The site on this TetR family transcriptional regulator from Hyphomicrobiales posed a problem of mixed chemistry. It was almost entirely helical, with leucines and aromatic rings lying among arginines, lysines and acidic side chains, so a binder had to cover greasy surface while accommodating the charges beside it.

The target sequence was: MARGASSREKILEAASDLAFRQGAAHLSLDAVAACAGVSKGGLLYNFPNKAALMKALVEKYLEDFRTRLEEATEGEDSNLPVRYLDLAVAKLERETPSSSGLLAALAEDPSLLAPVKEFNRTLLDRMKAGGGDVGAILVLFLVLEGMRAQNLFGTAILEPEERRLVLERVAEMIGAA

The starting design, a 75-residue minibinder, was: SNYLLFFFFLDADEIMILMMGSFANKVDKELGRQIDKLLLKYMETRDKDEAEKYKKQAEEVMDKAMEKKAELEAS

Predicted starting complex, target first:
């Protein structure tokens, strides 16, 4: 008995192939629908706009990436708060851009906020599960999510020295050197 | 690995490299692994010149994957 790919899966595979053949910036919903063998209406039923399609592609690529990495590591990351802090600091020190394709998707479709909340809850729960000072972990999470949100919306106001002072205090609270 | 949990920290370059890794992996598993390692280095460095170097290296690996795919389709 054959199991066919859903229209959603066919659309995502077509979008992936087109993005690499033509570049992600040139991705067209009409071209994706044609490549997937679905109507424009069928595509829009699954992905109301280009931003929603791009979000789903990134989620698919992240899941593929996670699967490949699990073959190499096999372990749990017991220092998730420290890794979260390190990655956040690295991005802040590289002067990351204030907007992204994800920001545009969120601005066009507020229903995408539910996946954001789900990811944030999952991340927090995993940090708490690693043990340590729960209060410090909650502070870490809110500080970094706040800085990330300000960067995403272009509303960051801390001077570089003030940002460093905050991050140093958070690092002390979670026991990082 | 818990890198899925950092989805909302990804900037446009990180998303591009992530997409390159998935594409390359479909063409040649080793090329995909090279791009995955470069993505990790890109995400972890605090030095923007090093980050740009890792990005360029990922683009070079992607070029190899695109050439290999074109050869497979032409045969």
């Amino acid at each position: 008995m054959a199991r066919g790919a859903s229209s959603r899966e066919k659309i995502l595979e077509a979008a992936s192939d087109l993005a690499f053949r033509q570049g992600a910036a040139h991705l067209s919903l009409d071209a994706v629908a044609a490549c997937a063998g679905v109507s424009k209406g069928g595509l829009l039923y699954n992905f109301p706009n280009k931003a929603a399609l791009m979000k789903a592609l990134v989620e698919k690529y992240l899941e593929d990436f996670r699967t490949r990495l699990e073959e190499a590591t096999e372990g749990e990351d017991s220092n998730l708060p420290v890794r979260y802090l390190d990655l956040a600091v690295a991005k802040l020190e590289r002067e990351t851009p204030s907007s992204s394709g994800l920001l545009a998707a969120l601005a066009e479709d507020p229903s995408l906020l539910a996946p954001v909340k789900e990811f944030n809850r999952t991340l927090l729960d995993r940090m708490k599960a690693g043990g340590g000072d729960v209060g410090a972990i909650l502070v870490l999470f809110l500080v970094l999510e706040g800085m990330r949100a300000q960067n995403l919306f272009g509303t960051a106001i801390l001077e570089p020295e003030e940002r460093r002072l905050v991050l140093e205090r958070v690092a002390e609270m979670i026991g990082a050197a | 690995s818990n890198y899925l949990l950092f989805f909302f920290f990804l900037d446009a370059d990180e998303i591009m490299i992530l997409m390159m890794g998935s594409f390359a992996n479909k063409v040649d598993k080793e090329l995909g692994r090279q791009i995955d390692k470069l993505l990790l280095k890109y995400m972890e460095t605090r030095d923007k010149d090093e980050a740009e170097k890792y990005k360029k290296q990922a683009e070079e690996v992607m070029d190899k994957a695109m050439e290999k795919k074109a050869e497979l389709e032409a045969s």

All structures and outcomes here were computed, and none was confirmed by experiment. Each mutant was compared with the parent sequence, meaning the best design up to that point. The starting design could not be placed on the target with confidence.

In terms of predicted binding, Y42R was neither a gain nor a loss. Arg42, in the binder's third helix, made a backbone hydrogen bond to the target's Arg94 but also brought two positive charges together. A backbone bond does not require arginine, so the new side chain offered no obvious advantage. The parent sequence stayed as it was.

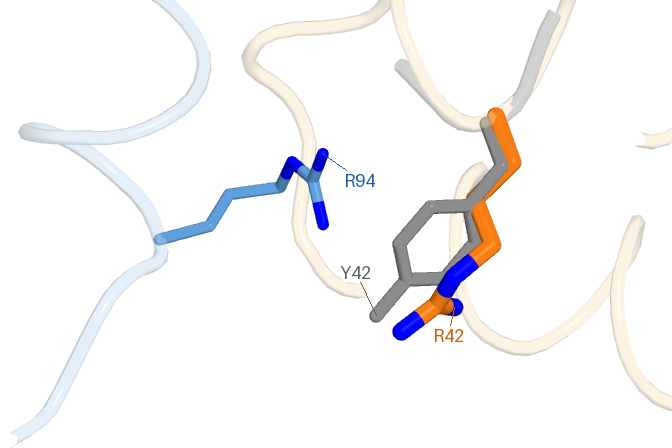
Y42R beside the target's Arg94, with the old side chain in gray, the new one in orange and the target in blue. These views use one predicted model apiece and draw its polar contacts as dashes; a bond that most other predictions lack is treated as absent in the text.

When G21A was put into the binder, predicted affinity held. The added methyl group, in the second helix, only grazed the target's Arg68. Alanine generally suits a helix better than glycine, but it made no evident difference alone and was not kept.

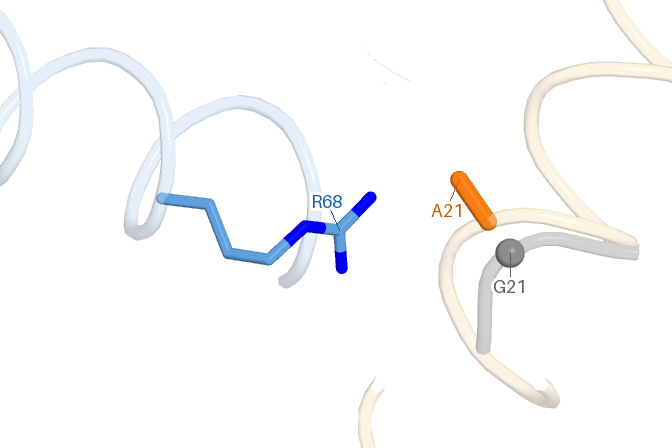
G21A and the target's Arg68.

Binding was next evaluated for F7Y/I15L/G21A, which was predicted to help. Leu15, in the second helix, settled against the target's Val58, a natural aliphatic pairing. Tyr7, in the first helix, found no consistent partner, and Ala21 again just brushed Arg68. Since G21A had done little alone, the gain probably needed at least one of the other changes. This mutant became the parent sequence.

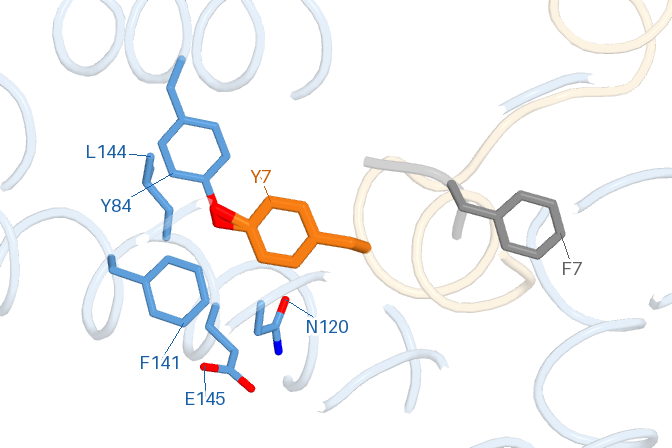
F7Y, with the old binder laid onto the new pose, among the target's Tyr84, Asn120, Phe141, Leu144 and Glu145.

The mutant L18I/F23M/Y42R/M62F came out as affinity-enhancing in the prediction. In the second helix, Ile18 kept the target's Tyr61 and Phe65 while giving up its Leu62. The target's Phe20 remained covered by binder positions 23 and 62, the latter in the fourth helix, although methionine and phenylalanine had traded places. Arg42 retained the backbone bond to Arg94, at the price of neighboring like charges, and the binder's Lys69 gained a salt bridge to the target's Asp17. Better nonpolar fit was plausible, but no single change could be credited. All four were carried forward.

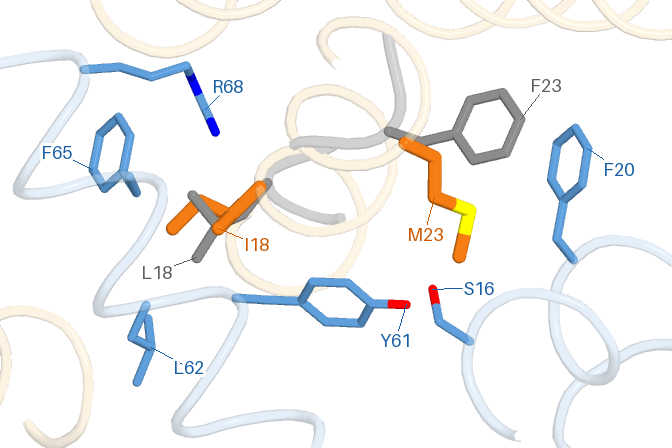
L18I and F23M with the target's Ser16, Phe20, Tyr61, Leu62, Phe65 and Arg68.

The Y3M/M43G/F62Q mutant seemed, in the model, to bind less strongly than the parent sequence. In the first helix, Tyr3 had lain against the target's Glu63 and Arg66, whereas Met3 met Leu69 and Thr73. Polar Gln62 largely withdrew from the target's Phe20. Gly43 was as marginal a contact as the methionine had been, though it may have loosened the third helix. Any of these could have contributed, and none was kept.

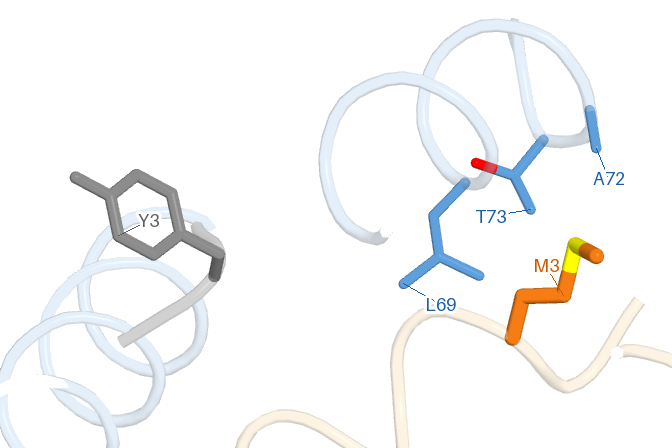
Y3M, with the old binder laid onto the new pose, near the target's Leu69, Ala72 and Thr73.

For predicted binding, Y7F/I18L/A21G was a step backward. These changes restored three starting residues, and the pose shifted. Tyr7 had by now come to rest on the target's Val58 and Leu62, but Phe7 held no stable contact. Leu18 regained the target's Leu62, while position 21 still only skimmed Arg68. The lost packing at position 7 was a plausible cause, though it was not isolated. The parent sequence stood.

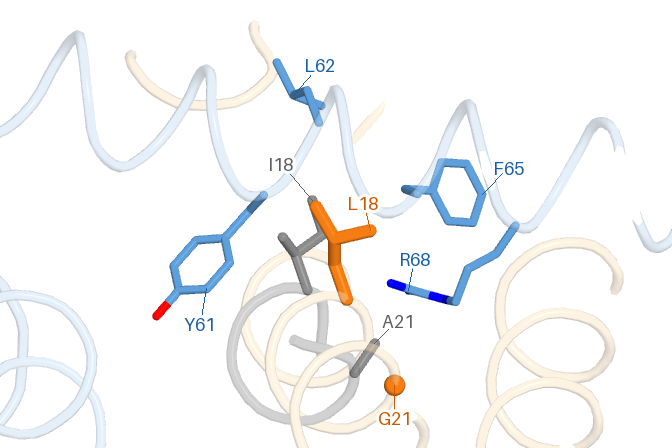
I18L and A21G with the target's Tyr61, Leu62, Phe65 and Arg68.

With F8A in the binder, predicted affinity rose sharply. Phe8, in the first helix, had leaned on the target's Val116. Ala8 met Phe119 instead and preserved the backbone hydrogen bond to Arg148. The binder shifted, bringing its Leu4 onto the target's Phe119 and Arg126 and moving its Leu5 from Phe119 to Tyr84. The bulky ring had probably kept this helix from seating well, and its removal more than made up for losing the salt bridge to the target's Asp17. This single change was adopted.

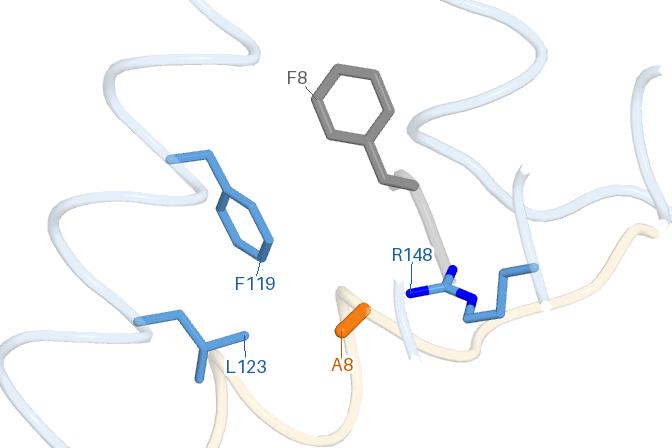
F8A, with the old binder laid onto the new pose, beside the target's Phe119, Leu123 and Arg148.

Evaluation of L5A/F6Y, also in the first helix, indicated that the pair helped predicted binding. Ala5 kept the target's Arg83 and Tyr84 but relinquished Leu80 and Leu87. Tyr6 preserved the ring's contacts with the target's Phe65, Leu69 and Leu87 and added packing and a hydrogen bond to Arg83. Tyrosine suits such a boundary, with its ring on nonpolar surface and its hydroxyl available to a polar neighbor. The binder's Ala8 also reached the target's Tyr84, suggesting a snugger fit. Both changes entered the parent sequence, their shares of the gain unresolved.

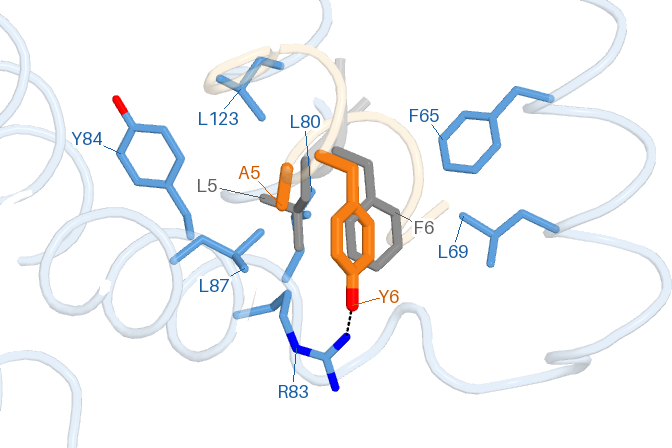
L5A and F6Y with the target's Phe65, Leu69, Leu80, Arg83, Tyr84, Leu87 and Leu123.

The prediction classed A21H/F62Y as strongly affinity-lowering. Locally, both changes looked attractive: His21 packed against and hydrogen-bonded to the target's Arg68, and Tyr62 added a bond to Asp17 while staying on Phe20. Elsewhere, however, the binder's Tyr6 left the target's Phe65, Tyr7 lost its bond to the backbone of the target's Leu62, and Ser22 lost its bond to Arg68. Accommodating the larger side chains may have disturbed more valuable contacts. The mutant was discarded.

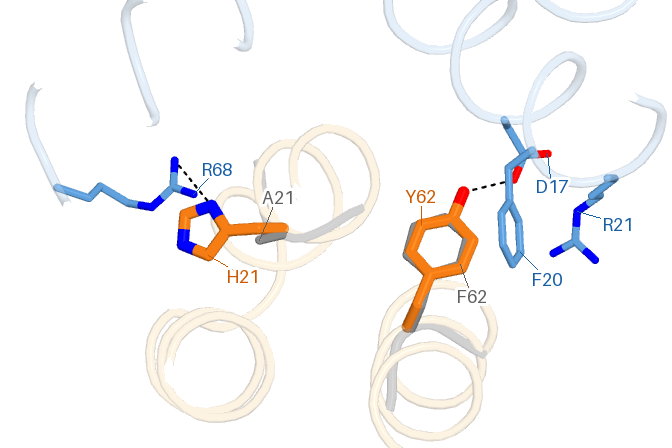
F62Y and A21H, with the old binder laid onto the new pose, near the target's Asp17, Phe20, Arg21 and Arg68.

M43I/F62M appeared to bind more weakly than the parent sequence in the calculation. Ile43 touched the target's Leu87 but lacked the backbone bond that Met43 had made to Arg94, perhaps because a beta-branched residue sat differently near the helix end. Met62 still covered the target's Phe20. Once more the binder's Tyr6 came off the target's Phe65, and new salt bridges from the binder's Glu14 to Lys91 and Arg94 evidently did not compensate. Neither change was retained.

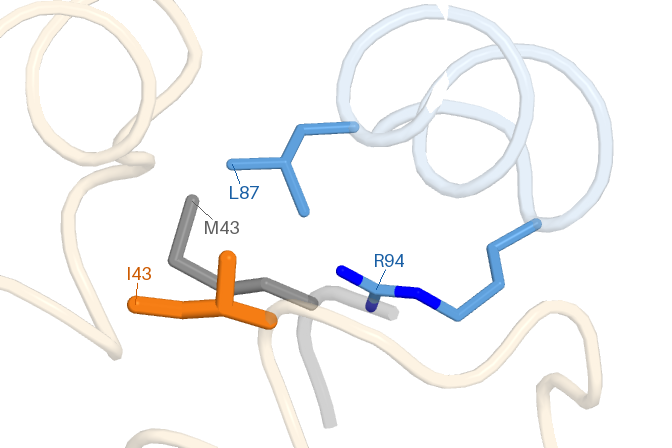
M43I with the target's Leu87 and Arg94.

As for F9N, it left predicted binding about level with the parent sequence. Phe9, at the end of the first helix, had spread across the target's Tyr84, Leu87, Ala88, Lys91 and Arg148. Asn9 kept some of that packing and hydrogen-bonded to Arg148 and to the backbone of Tyr84 and Ala88. Well-placed polar bonds apparently could stand in for the ring, but with no gain, Phe9 stayed.

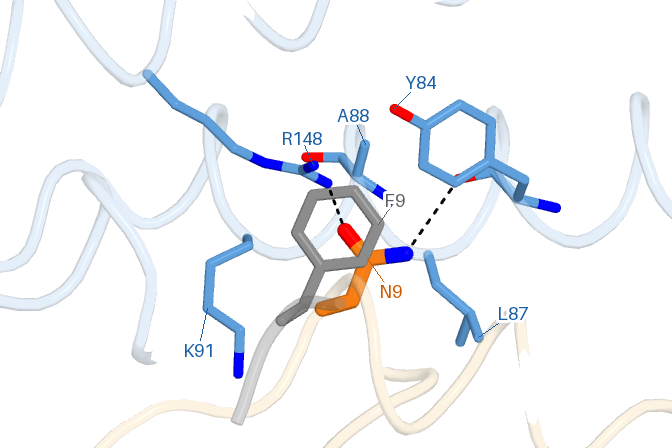
F9N with the target's Tyr84, Leu87, Ala88, Lys91 and Arg148.

On introducing F9W/L10M/K26P/L40E, predicted affinity fell steeply, and the binder no longer had a reliable pose. Chemistry offered several suspects. Glu40 put a charge in the third helix where leucine had covered the target's Phe65 and Leu69. Pro26 removed a lysine close to the target's Lys60 but risked breaking the second helix. Trp9 may have been too large, while Met10 replaced a loop leucine that scarcely reached the target's Leu62. The parent sequence was kept.

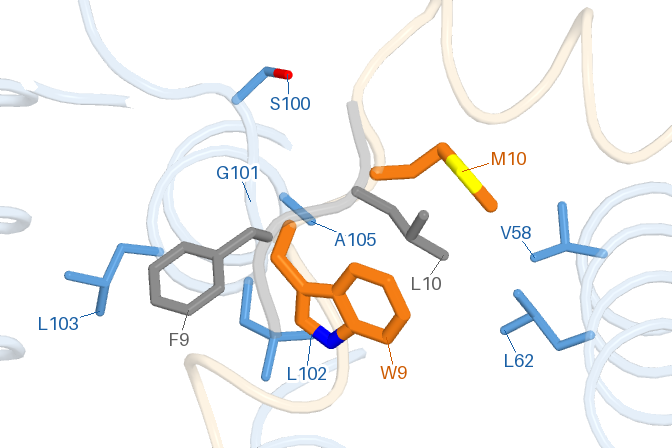
F9W and L10M, laid onto the earlier design's pose, near the target's Val58, Leu62, Ser100, Leu102 and Leu103.

Binding was then computed for L10H/L40A, which hurt it badly and again left no trustworthy pose. Alanine could hardly span the target's Phe65 and Leu69 as Leu40 had, so lost nonpolar bulk was a reasonable explanation. Yet both this mutant and the previous one also replaced the binder's Leu10, which might have supported the fold despite its slight target contact. Both leucines stayed.

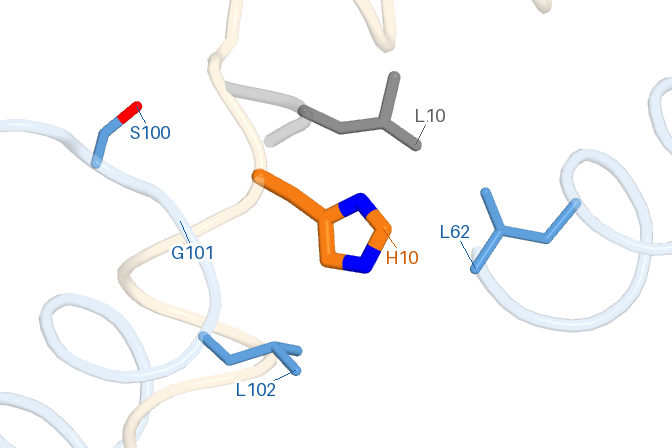
L10H, laid onto the earlier design's pose, near the target's Leu62, Ser100, Gly101 and Leu102.

The mutant L15I/A21V/R46K was predicted to be markedly affinity-lowering. Ile15 lost the leucine's hold on the target's Leu62 and merely brushed Val58. Val21 pressed on the target's Arg68, while the binder's Asn25 came away from it. In the loop after the third helix, Lys46 stayed against the target's Ala90 and Glu93 but lacked the arginine's salt bridge to Glu93. Conservative as they looked, these changes gave up shape-specific contacts and put two beta-branched residues into one helix, either of which could have mattered. They were dropped.

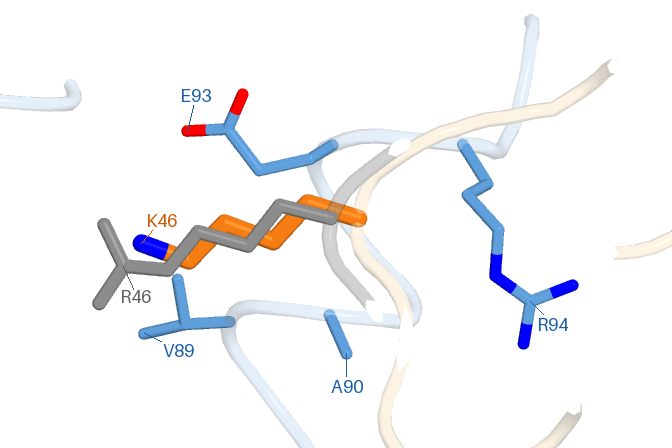
R46K with the target's Val89, Ala90, Glu93 and Arg94.

The model suggested that S22G/D36G/L40A/K48R bound far less strongly than the parent sequence. Gly22 forfeited the serine's packing on the target's Tyr61 and its hydrogen bonds to Asp64 and Arg68. Gly36, in the third helix, lost the aspartate's salt bridge to the same arginine. Ala40 left the target's Phe65 and hardly reached Leu69. Arg48, in the fourth helix, gained a salt bridge to the target's Glu95 and a bond to the backbone of Arg94, apparently too little to offset those losses. The parent sequence was unchanged.

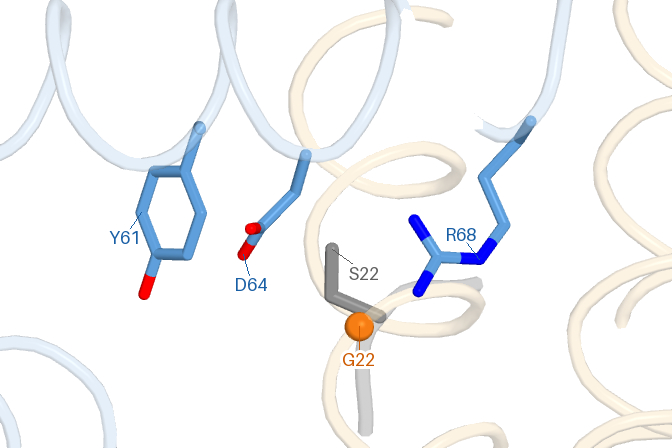
S22G with the target's Tyr61, Asp64 and Arg68.

In terms of predicted binding, N25S/F62Y was no better and no worse than the parent sequence. Ser25, in the second helix, had less contact with the target's Arg68 than asparagine, and Tyr62 lay on Phe20 as phenylalanine had. Tolerance of tyrosine here pointed to His21 as the likelier cause of the earlier A21H/F62Y loss, although Tyr62 made no bond to Asp17 this time. The changes were not adopted.

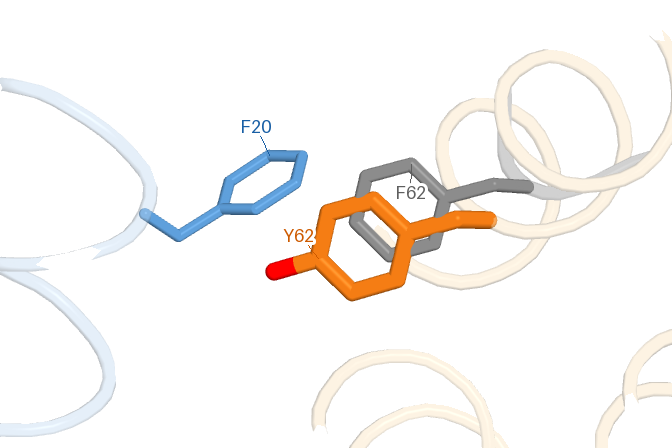
F62Y against the target's Phe20.

The best design overall was therefore the one reached with L5A/F6Y, which also carried F7Y, F8A, I15L, L18I, G21A, F23M, Y42R and M62F. Its interface was confidently modelled, and it was predicted to bind far better than the starting design.

Its sequence was: SNYLAYYAFLDADELMIIMMASMANKVDKELGRQIDKLLLKRMETRDKDEAEKYKKQAEEVFDKAMEKKAELEAS

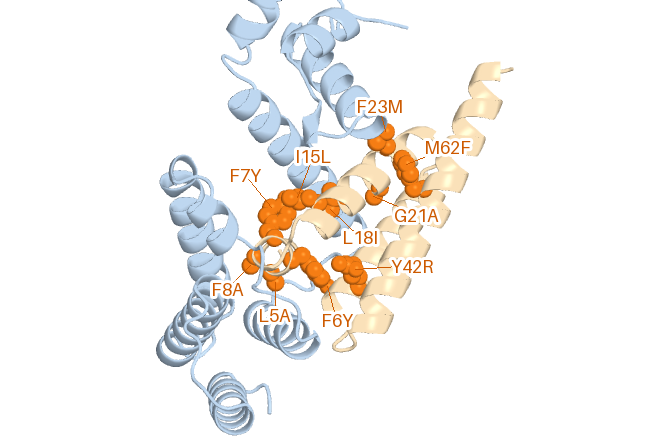
The final complex, with the target in pale blue, the binder in pale orange and the side chains that differ from the start as orange spheres.

Taken together, the predictions favored a closely seated first helix with large and small side chains in particular places. The clearest preference was alanine over phenylalanine at binder position 8, against the target's Tyr84 and Phe119. Around it, Leu4 covered the target's Phe119 and Leu123, Ala5 faced Tyr84, Tyr6 bridged Phe65 and Arg83, and Tyr7 packed on and bonded to Leu62. Position 9 accepted either an aromatic ring or a hydrogen-bonding amide.

Beyond that helix, the favored binder had aliphatic residues at 15, 18 and 40 over the target's Tyr61, Leu62, Phe65 and Leu69, and an aromatic ring at 62 on Phe20. Its Ser22 and Asp36 supplied polar partners for the target's Arg68, and its Arg46 paired with Glu93. On the evidence of combined changes, the predictions argued against enlarging Ala21, replacing Leu10 or Leu40, and putting glycine or proline into these helices. Extra salt bridges at the rim, such as those from the binder's Glu14, did not rescue predicted binding when the central contacts were lost.